Q: What is the target?

A: It is an archaeal MobA-like NTP transferase domain-containing protein, possibly just one domain of it.

Q: Here is the target sequence: MPGCTSDEGSKSNADLRRFVAGSTHDNRARDYQRFLAGLCGDCLAASTPAVILSGGLSERLGQPKAMVKVHDKAILTITVEKLQSVGCDPIIIVVNRNIQFDALLNSNGATVVVNKTPETGRTGSLKLGLNTIIADLGRVPNKLVMVPIDRPGWKANHLRQLLTQPMSSCLAEGGKRGHPVLLVKNNLIDILSASDDAVLRELIHFDSVEITGGLLSLNLDTPADLVELAKNSAFFTEL

And here is the starting design, an 80-residue minibinder: MSERLRLALERVKAEVRRHRGDLSDEEFRQIGEEAIREFGLDDYERRVVNRQILNLMQLAELFADEEIRLYAINLFMANM

Predicted complex (target, then binder):
Amino acid sequence: MPGCTSDEGSKSNADLRRFVAGSTHDNRARDYQRFLAGLCGDCLAASTPAVILSGGLSERLGQPKAMVKVHDKAILTITVEKLQSVGCDPIIIVVNRNIQFDALLNSNGATVVVNKTPETGRTGSLKLGLNTIIADLGRVPNKLVMVPIDRPGWKANHLRQLLTQPMSSCLAEGGKRGHPVLLVKNNLIDILSASDDAVLRELIHFDSVEITGGLLSLNLDTPADLVELAKNSAFFTEL
Amino acid sequence: MSERLRLALERVKAEVRRHRGDLSDEEFRQIGEEAIREFGLDDYERRVVNRQILNLMQLAELFADEEIRLYAINLFMANM
């Protein structure tokens, strides 16, 4: 019986040719089943790529938001672990240069890329992460999760709910929209065509996925926010 | 992680240590390519190796001082 590469995305014609070439290695039936499943959508959610928008130093905090610790673990590492637990791959961490080393040490196997022009804002950083994913996969992905590091108040299970959506969507709690967001391929193409200073909510319609048990309003910006984070540390005990 | 991927990553670490991290971008890529080929990695496993090579190349570029650079690379590879 061929082994299964169940975590991979949709197969291309190049992947089909590789499947045929690998038939002497007993992979054919598994790769064909994954190709068919990709057309039906059942296996694609397990390999959704993610972009973490990590930024750099925070003047108000005196430290990078990404390096804030809960239970002796950086928020960046916790965020990567949550994405890994739902099968997101690849995971790209977009950082400013001034935290590159710290991000590398806390990357947990994710890929770090530096945005050398952080003044281009969120859309510029997202485009860099998306282009890195395209280079890694050899194609525009069918969907992508975008995660700002300063909004850590979500669970792996909330992300699983988000990943089921057929359209670009955001999490919401109590009618208030939050993060992460899911971006589907047509909107990823729109983002690639947009200027770096485009505003995503003006470019893209997001459906809302209403959740409970989150802390979507939690924002890491000021010392008071770190007090609020510490008060809610139990939220981060499990992914 | 598959056993062959684990062995490929250990080969990458060994080669980087042998050179004390004093490698060009192309030399880093060669180390990755040779490990991929030697252990017959599949498409997913190849991408994992290439992502770690990209991270190592960044570490090597980040510090001019040889001893600080080697320390940083070893620190990264300890969790690789």
């Amino acid at each position: 019986m061929p082994g299964c590469t169940s975590d991979e995305g949709s197969k291309s014609n190049a992947d089909l040719r590789r499947f045929v070439a690998g038939s002497t290695h007993d992979n054919r039936a598994r790769d064909y089943q994954r190709f068919l499943a990709g057309l039906c959508g059942d296996c694609l959610a397990a390999s959704t790529p993610a972009v973490i928008l990590s930024g750099g130093l925070s003047e108000r905090l005196g430290q990078p938001k990404a390096m804030v610790k809960v239970h002796d673990k950086a928020i960046l590492t916790i965020t990567v672990e949550k994405l890994q637990s739902v099968g997101c791959d690849p995971i790209i961490i977009v950082v400013n240069r001034n935290i590159q080393f710290d991000a590398l040490l806390n990357s947990n196997g994710a890929t770090v890329v530096v945005n050398k022009t952080p003044e281009t804002g969120r859309t510029g950083s997202l485009k860099l992460g998306l282009n890195t994913i395209i280079a890694d996969l050899g194609r525009v992905p069918n969907k992508l999760v975008m995660v700002p590091i300063d909004r850590p108040g979500w669970k792996a299970n909330h992300l699983r709910q988000l990943l089921t959506q057929p359209m670009s969507s955001c999490l919401a709690e109590g009618g208030k929209r939050g993060h992460p967001v899911l971006l589907v391929k047509n909107n990823l193409i729109d983002i690639l065509s947009a200027s770096d200073d485009a505003v995503l909510r003006e470019l893209i319609h997001f459906d809302s996925v209403e959740i409970t048990g989150g802390l979507l309003s939690l924002n890491l910006d000021t010392p008071a926010d770190l007090v609020e984070l510490a008060k809610n540390s139990a939220f981060f005990t499990e992914l | 992680m598959s056993e062959r991927l684990r062995l490929a990553l250990e080969r990458v670490k060994a080669e980087v240590r042998r050179h004390r991290g004093d490698l060009s971008d192309e030399e880093f890529r060669q180390i990755g390519e040779e490990a991929i080929r030697e252990f017959g990695l599949d498409d997913y496993e190849r991408r994992v190796v290439n992502r770690q090579i990209l991270n190592l190349m960044q570490l090597a570029e980040l510090f001019a001082d040889e001893e600080i650079r080697l320390y940083a690379i070893n620190l990264f590879m300890a969790n690789m």

Where do they meet?

A: The target's site has a hydrophobic patch at Phe101, Leu104 and Leu105, accessible backbone around Ala110 and Val112, and the acidic Asp89 and Asp136. The binder covers it with its third helix, helped by the following loop and fourth helix. Every structure here, and every gain, loss or lack of change, is a computed estimate rather than a measurement.

Q: With the starting design as the current lead, what does asparagine in place of Leu62 do?

A: It is expected to hurt badly. Leu62, on the binder's third helix, rests against the target's Phe101. Asparagine meets the target's Gln100 instead, the binder shifts, and hydrogen bonds rearrange elsewhere. A polar amide is probably a poor partner for the aromatic ring.

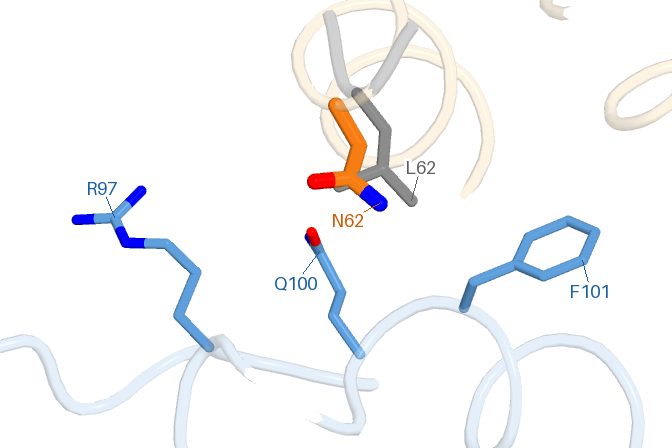
Asparagine (orange) in place of Leu62 (gray), with target residues Arg97, Gln100 and Phe101 (blue). These views use one predicted model apiece and draw its polar contacts as dashes; the discussion ignores those that don't recur across predictions.

Q: And lysine in place of Arg51, on the same helix?

A: That variant is a far poorer predicted binder. Arginine forms salt bridges with the target's Asp89 and Asp136 and lies against Pro90. In a shifted pose, lysine only grazes the target's Gly109 and Thr111. The charge is unchanged, so arginine's reach and broad guanidinium group may be what matters.

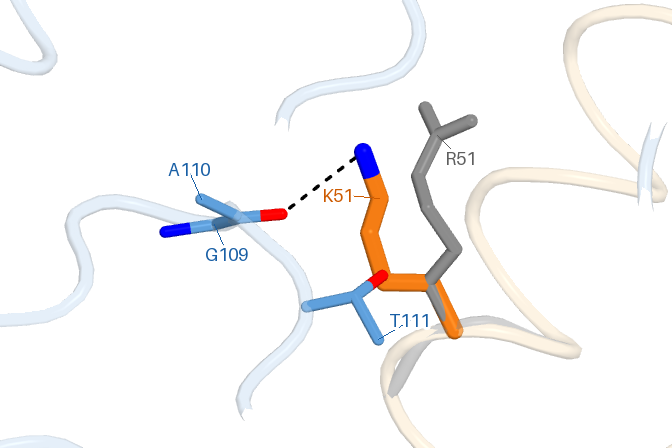
Lysine in place of Arg51 near target Gly109, Ala110 and Thr111, with the old binder overlaid on the new pose.

Q: What about tryptophan in place of Gln58?

A: This is expected to hurt greatly. From the third helix, glutamine hydrogen-bonds to the target's Gln100 and the backbone of Val112. A bulky indole probably cannot do the same, though the variant's placement is too uncertain to describe its contacts.

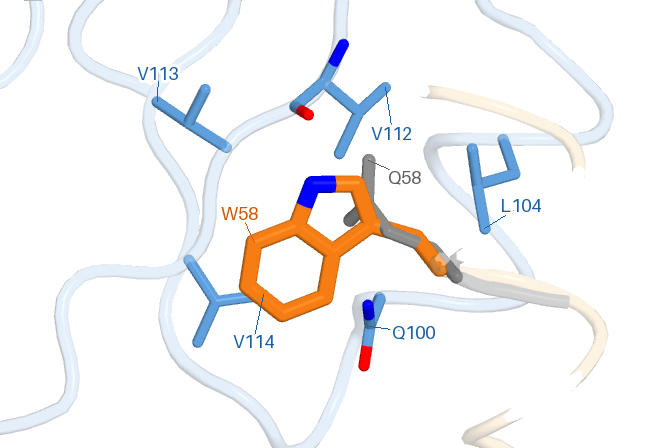
Tryptophan in place of Gln58, overlaid on the earlier pose near target Gln100, Leu104 and Val112.

Q: On the fourth helix, how does leucine in place of Phe76 fare?

A: It makes a poorer predicted binder. Phenylalanine sits against the target's Leu104, whereas leucine only brushes Leu104 and Leu105. The pose shifts, and the binder's Gln52 gains a hydrogen bond to the target's Gly109 backbone, apparently too little to offset the looser packing.

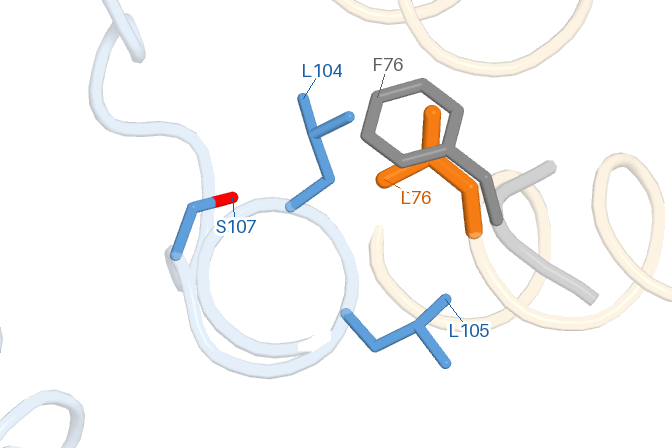
Leucine in place of Phe76, with target Leu104, Leu105 and Ser107.

Q: And valine in place of Phe76?

A: Valine is expected to help, and this variant becomes the current lead. The binder shifts, and valine nestles against the target's Leu105 as well as Leu104. The binder's Gln52 again bonds to the target's Gly109 backbone. Since the leucine variant also has that bond, the fit of the short, branched side chain is the likelier explanation.

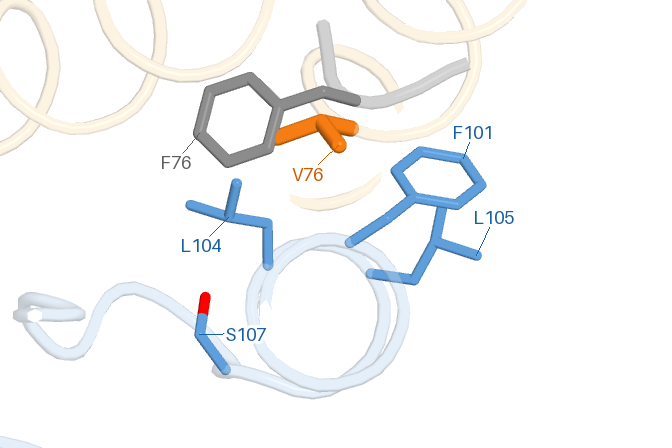
Valine in place of Phe76, with target Phe101, Leu104 and Leu105.

Q: What comes of methionine in place of Leu62?

A: Predicted binding is about the same, so leucine stays. In the current lead, leucine contacts the target's Gln100 and Phe101, and methionine does likewise. Either nonpolar side chain seems able to cover this spot.

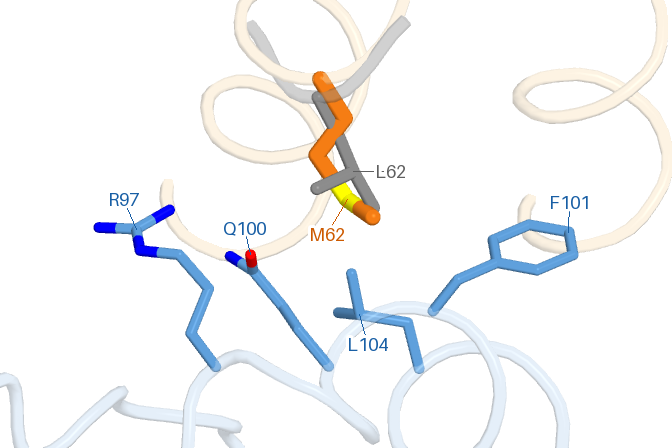
Methionine in place of Leu62, with target Gln100, Phe101 and Leu104.

Q: How about isoleucine in place of Val16?

A: It is expected to make little difference and is not kept. This position is on the binder's first helix, where neither side chain has a lasting contact with the target.

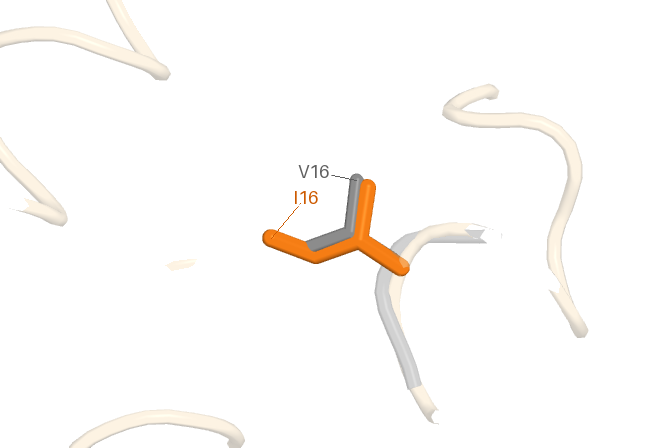
Isoleucine in place of Val16, with no target residue near enough to show.

Q: Back on the third helix, what does lysine in place of Tyr44 do?

A: The result is a poorer predicted binder. Tyrosine lies against the target's Asp89, while lysine hardly reaches it and the pose moves. An opposite charge on a flexible chain apparently does not replace the ring's packing.

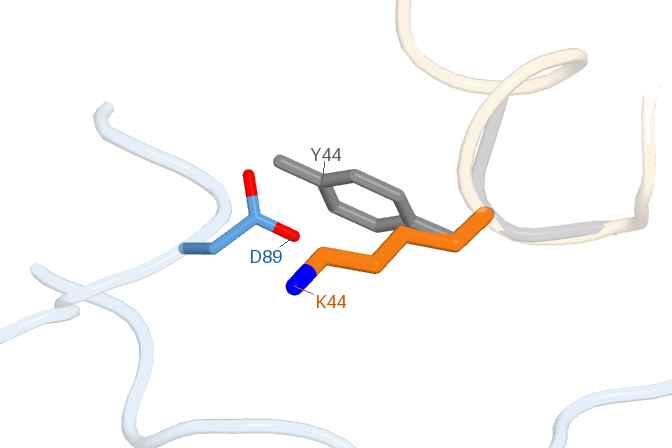
Lysine in place of Tyr44 near target Asp89, with the old binder overlaid on the new pose.

Q: And alanine in place of Arg47, a turn along?

A: That edit is expected to hurt. Arginine presses against the target's Asp136 and forms a salt bridge with it. Alanine, short and uncharged, keeps only a glancing contact.

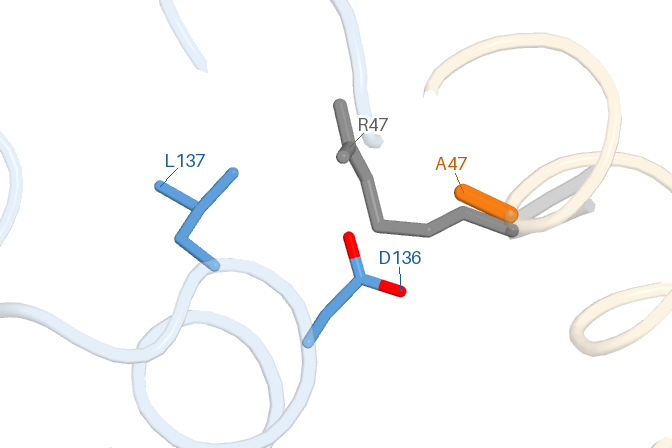
Alanine in place of Arg47, with target Asp136 and Leu137.

Q: What does lysine in place of Arg51 do now that the binder carries Val76?

A: It again gives a far poorer predicted binder. Lysine keeps the salt bridge to the target's Asp89 but loses Asp136 and Pro90, and the binder's Arg47 stops packing against Asp136. Pairing with Asp89 alone seems insufficient.

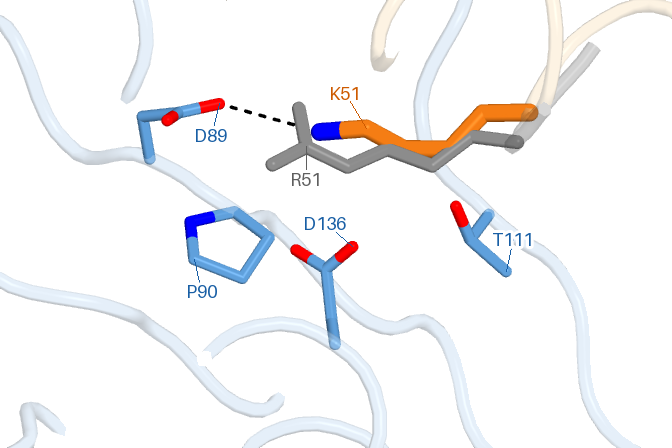
Lysine in place of Arg51, with target Asp89, Pro90 and Asp136.

Q: And threonine in place of Arg51?

A: It is expected to hurt severely. The binder adopts a different pose, with threonine against the target's Ala110 and Thr111. This small, neutral side chain cannot supply arginine's salt bridges.

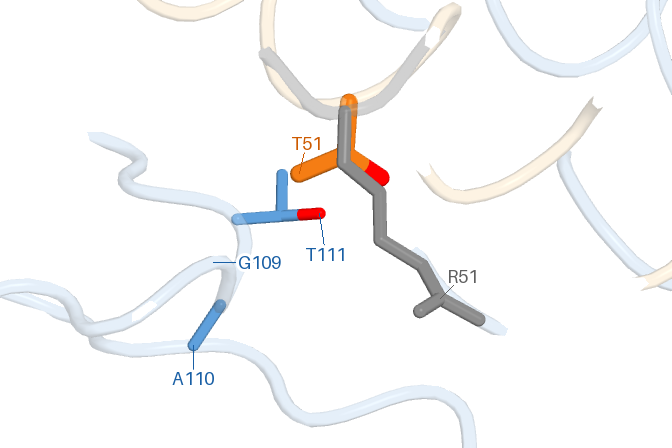
Threonine in place of Arg51 near target Gly109, Ala110 and Thr111, with the old binder overlaid on the new pose.

Q: What about phenylalanine in place of Arg51?

A: This is a much poorer predicted binder, with no reliable placement on the target. Presumably a nonpolar ring offers little to the carboxylates that arginine bridges.

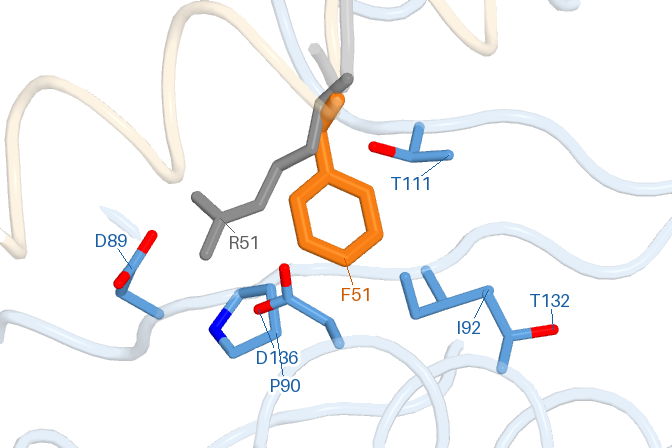
Phenylalanine in place of Arg51, with target Asp89, Pro90 and Asp136.

Q: Next door, how does histidine in place of Gln52 fare?

A: The prediction is essentially unchanged, and glutamine stays. Histidine gives up the hydrogen bond to the target's Gly109 backbone and merely skims that residue, which suggests the bond contributes little.

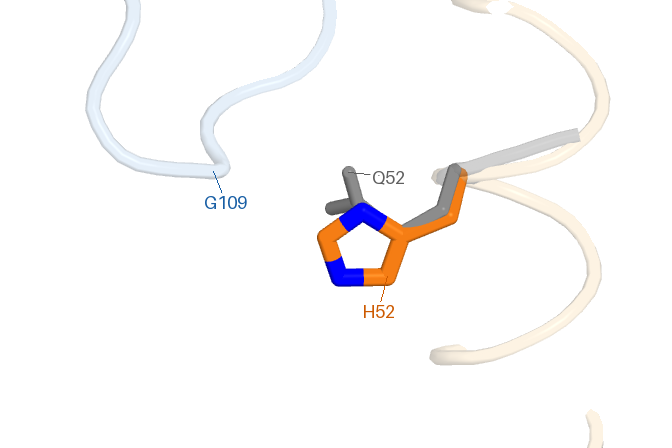
Histidine in place of Gln52, with target Gly109.

Q: In the loop after that helix, what does valine in place of Phe63 do?

A: It yields a far better predicted binder, which becomes the current lead, carrying Val63 and Val76. Like phenylalanine, valine contacts the target's Phe101. Elsewhere, the binder's Tyr44 gains a hydrogen bond to the target's Asp89, its Arg47 bonds to the target's Asp136 backbone, and its Arg51 settles against Asp136, although Val76 leaves the target's Leu104. The smaller loop residue may let the third helix seat better on the acidic region.

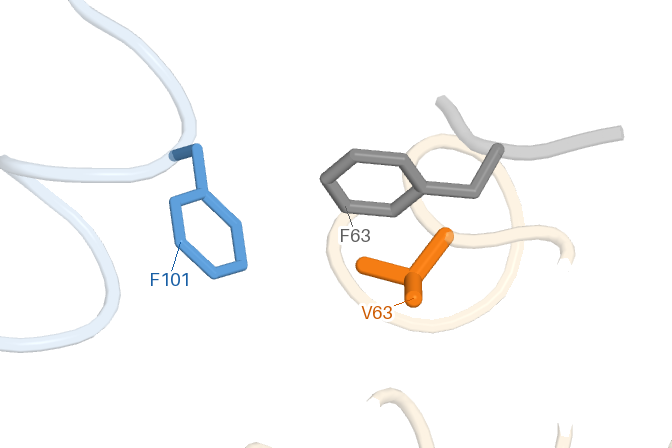
Valine in place of Phe63, with target Phe101.

Q: And serine in place of Ala72, on the fourth helix?

A: It is expected neither to help nor to hurt, so alanine remains. Both small side chains lie against the target's Phe101, and the hydroxyl adds no evident interaction.

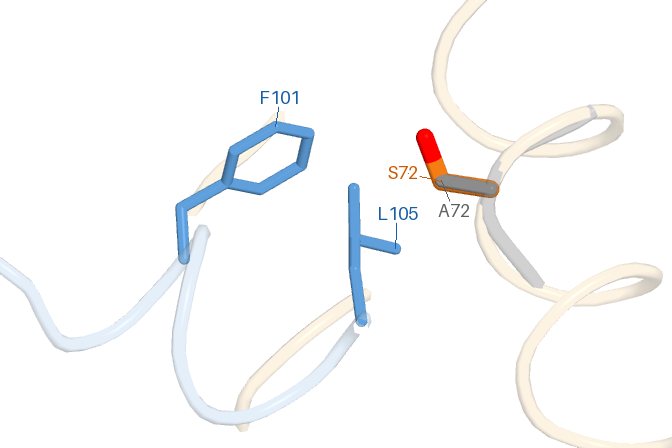
Serine in place of Ala72, with target Phe101 and Leu105.

Q: What about glycine in place of Val63?

A: Glycine is expected to hurt, so valine stays. The position loses its steady contact with the target's Phe101, and the binder shifts. Some nonpolar side chain seems necessary here, and glycine may also loosen the loop.

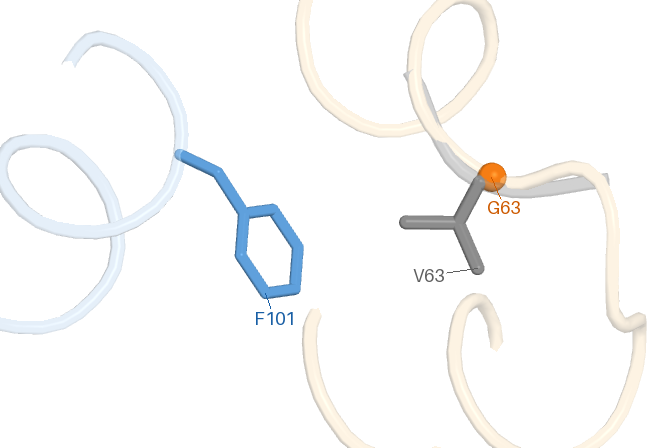
Glycine in place of Val63, with target Phe101.

Q: Which design comes out best overall?

A: The one with valine in place of both Phe63 and Phe76, a far better predicted binder than the starting design. Its sequence is: MSERLRLALERVKAEVRRHRGDLSDEEFRQIGEEAIREFGLDDYERRVVNRQILNLMQLAELVADEEIRLYAINLVMANM

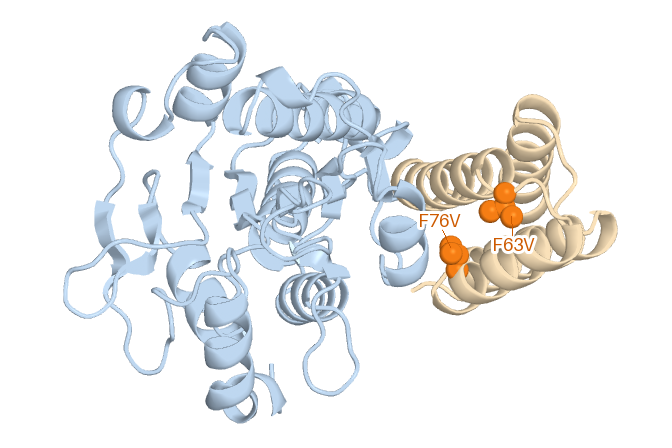
The final complex, with the target pale blue, the binder pale orange, and the binder's Val63 and Val76 side chains as orange spheres.

Q: So what does this target want from a binder?

A: The predictions favor a helix that presents arginine to the acidic region. The binder's Arg51 spans the target's Asp89 and Asp136, supported by Arg47 and the ring of Tyr44 on the same helix. Midway along, the amides of the binder's Asn55 and Gln58 hydrogen-bond to target backbone, though no edit tests Asn55.

Over the target's Phe101, Leu104 and Leu105, they favor nonpolar side chains that fit closely: leucine or methionine at binder position 62 and valine at 63 and 76, alongside the untested Leu59 and a small residue at 72. They weigh against replacing Arg51, even with lysine, and against lysine at 44, alanine at 47, tryptophan at 58, asparagine at 62, glycine at 63 and leucine at 76.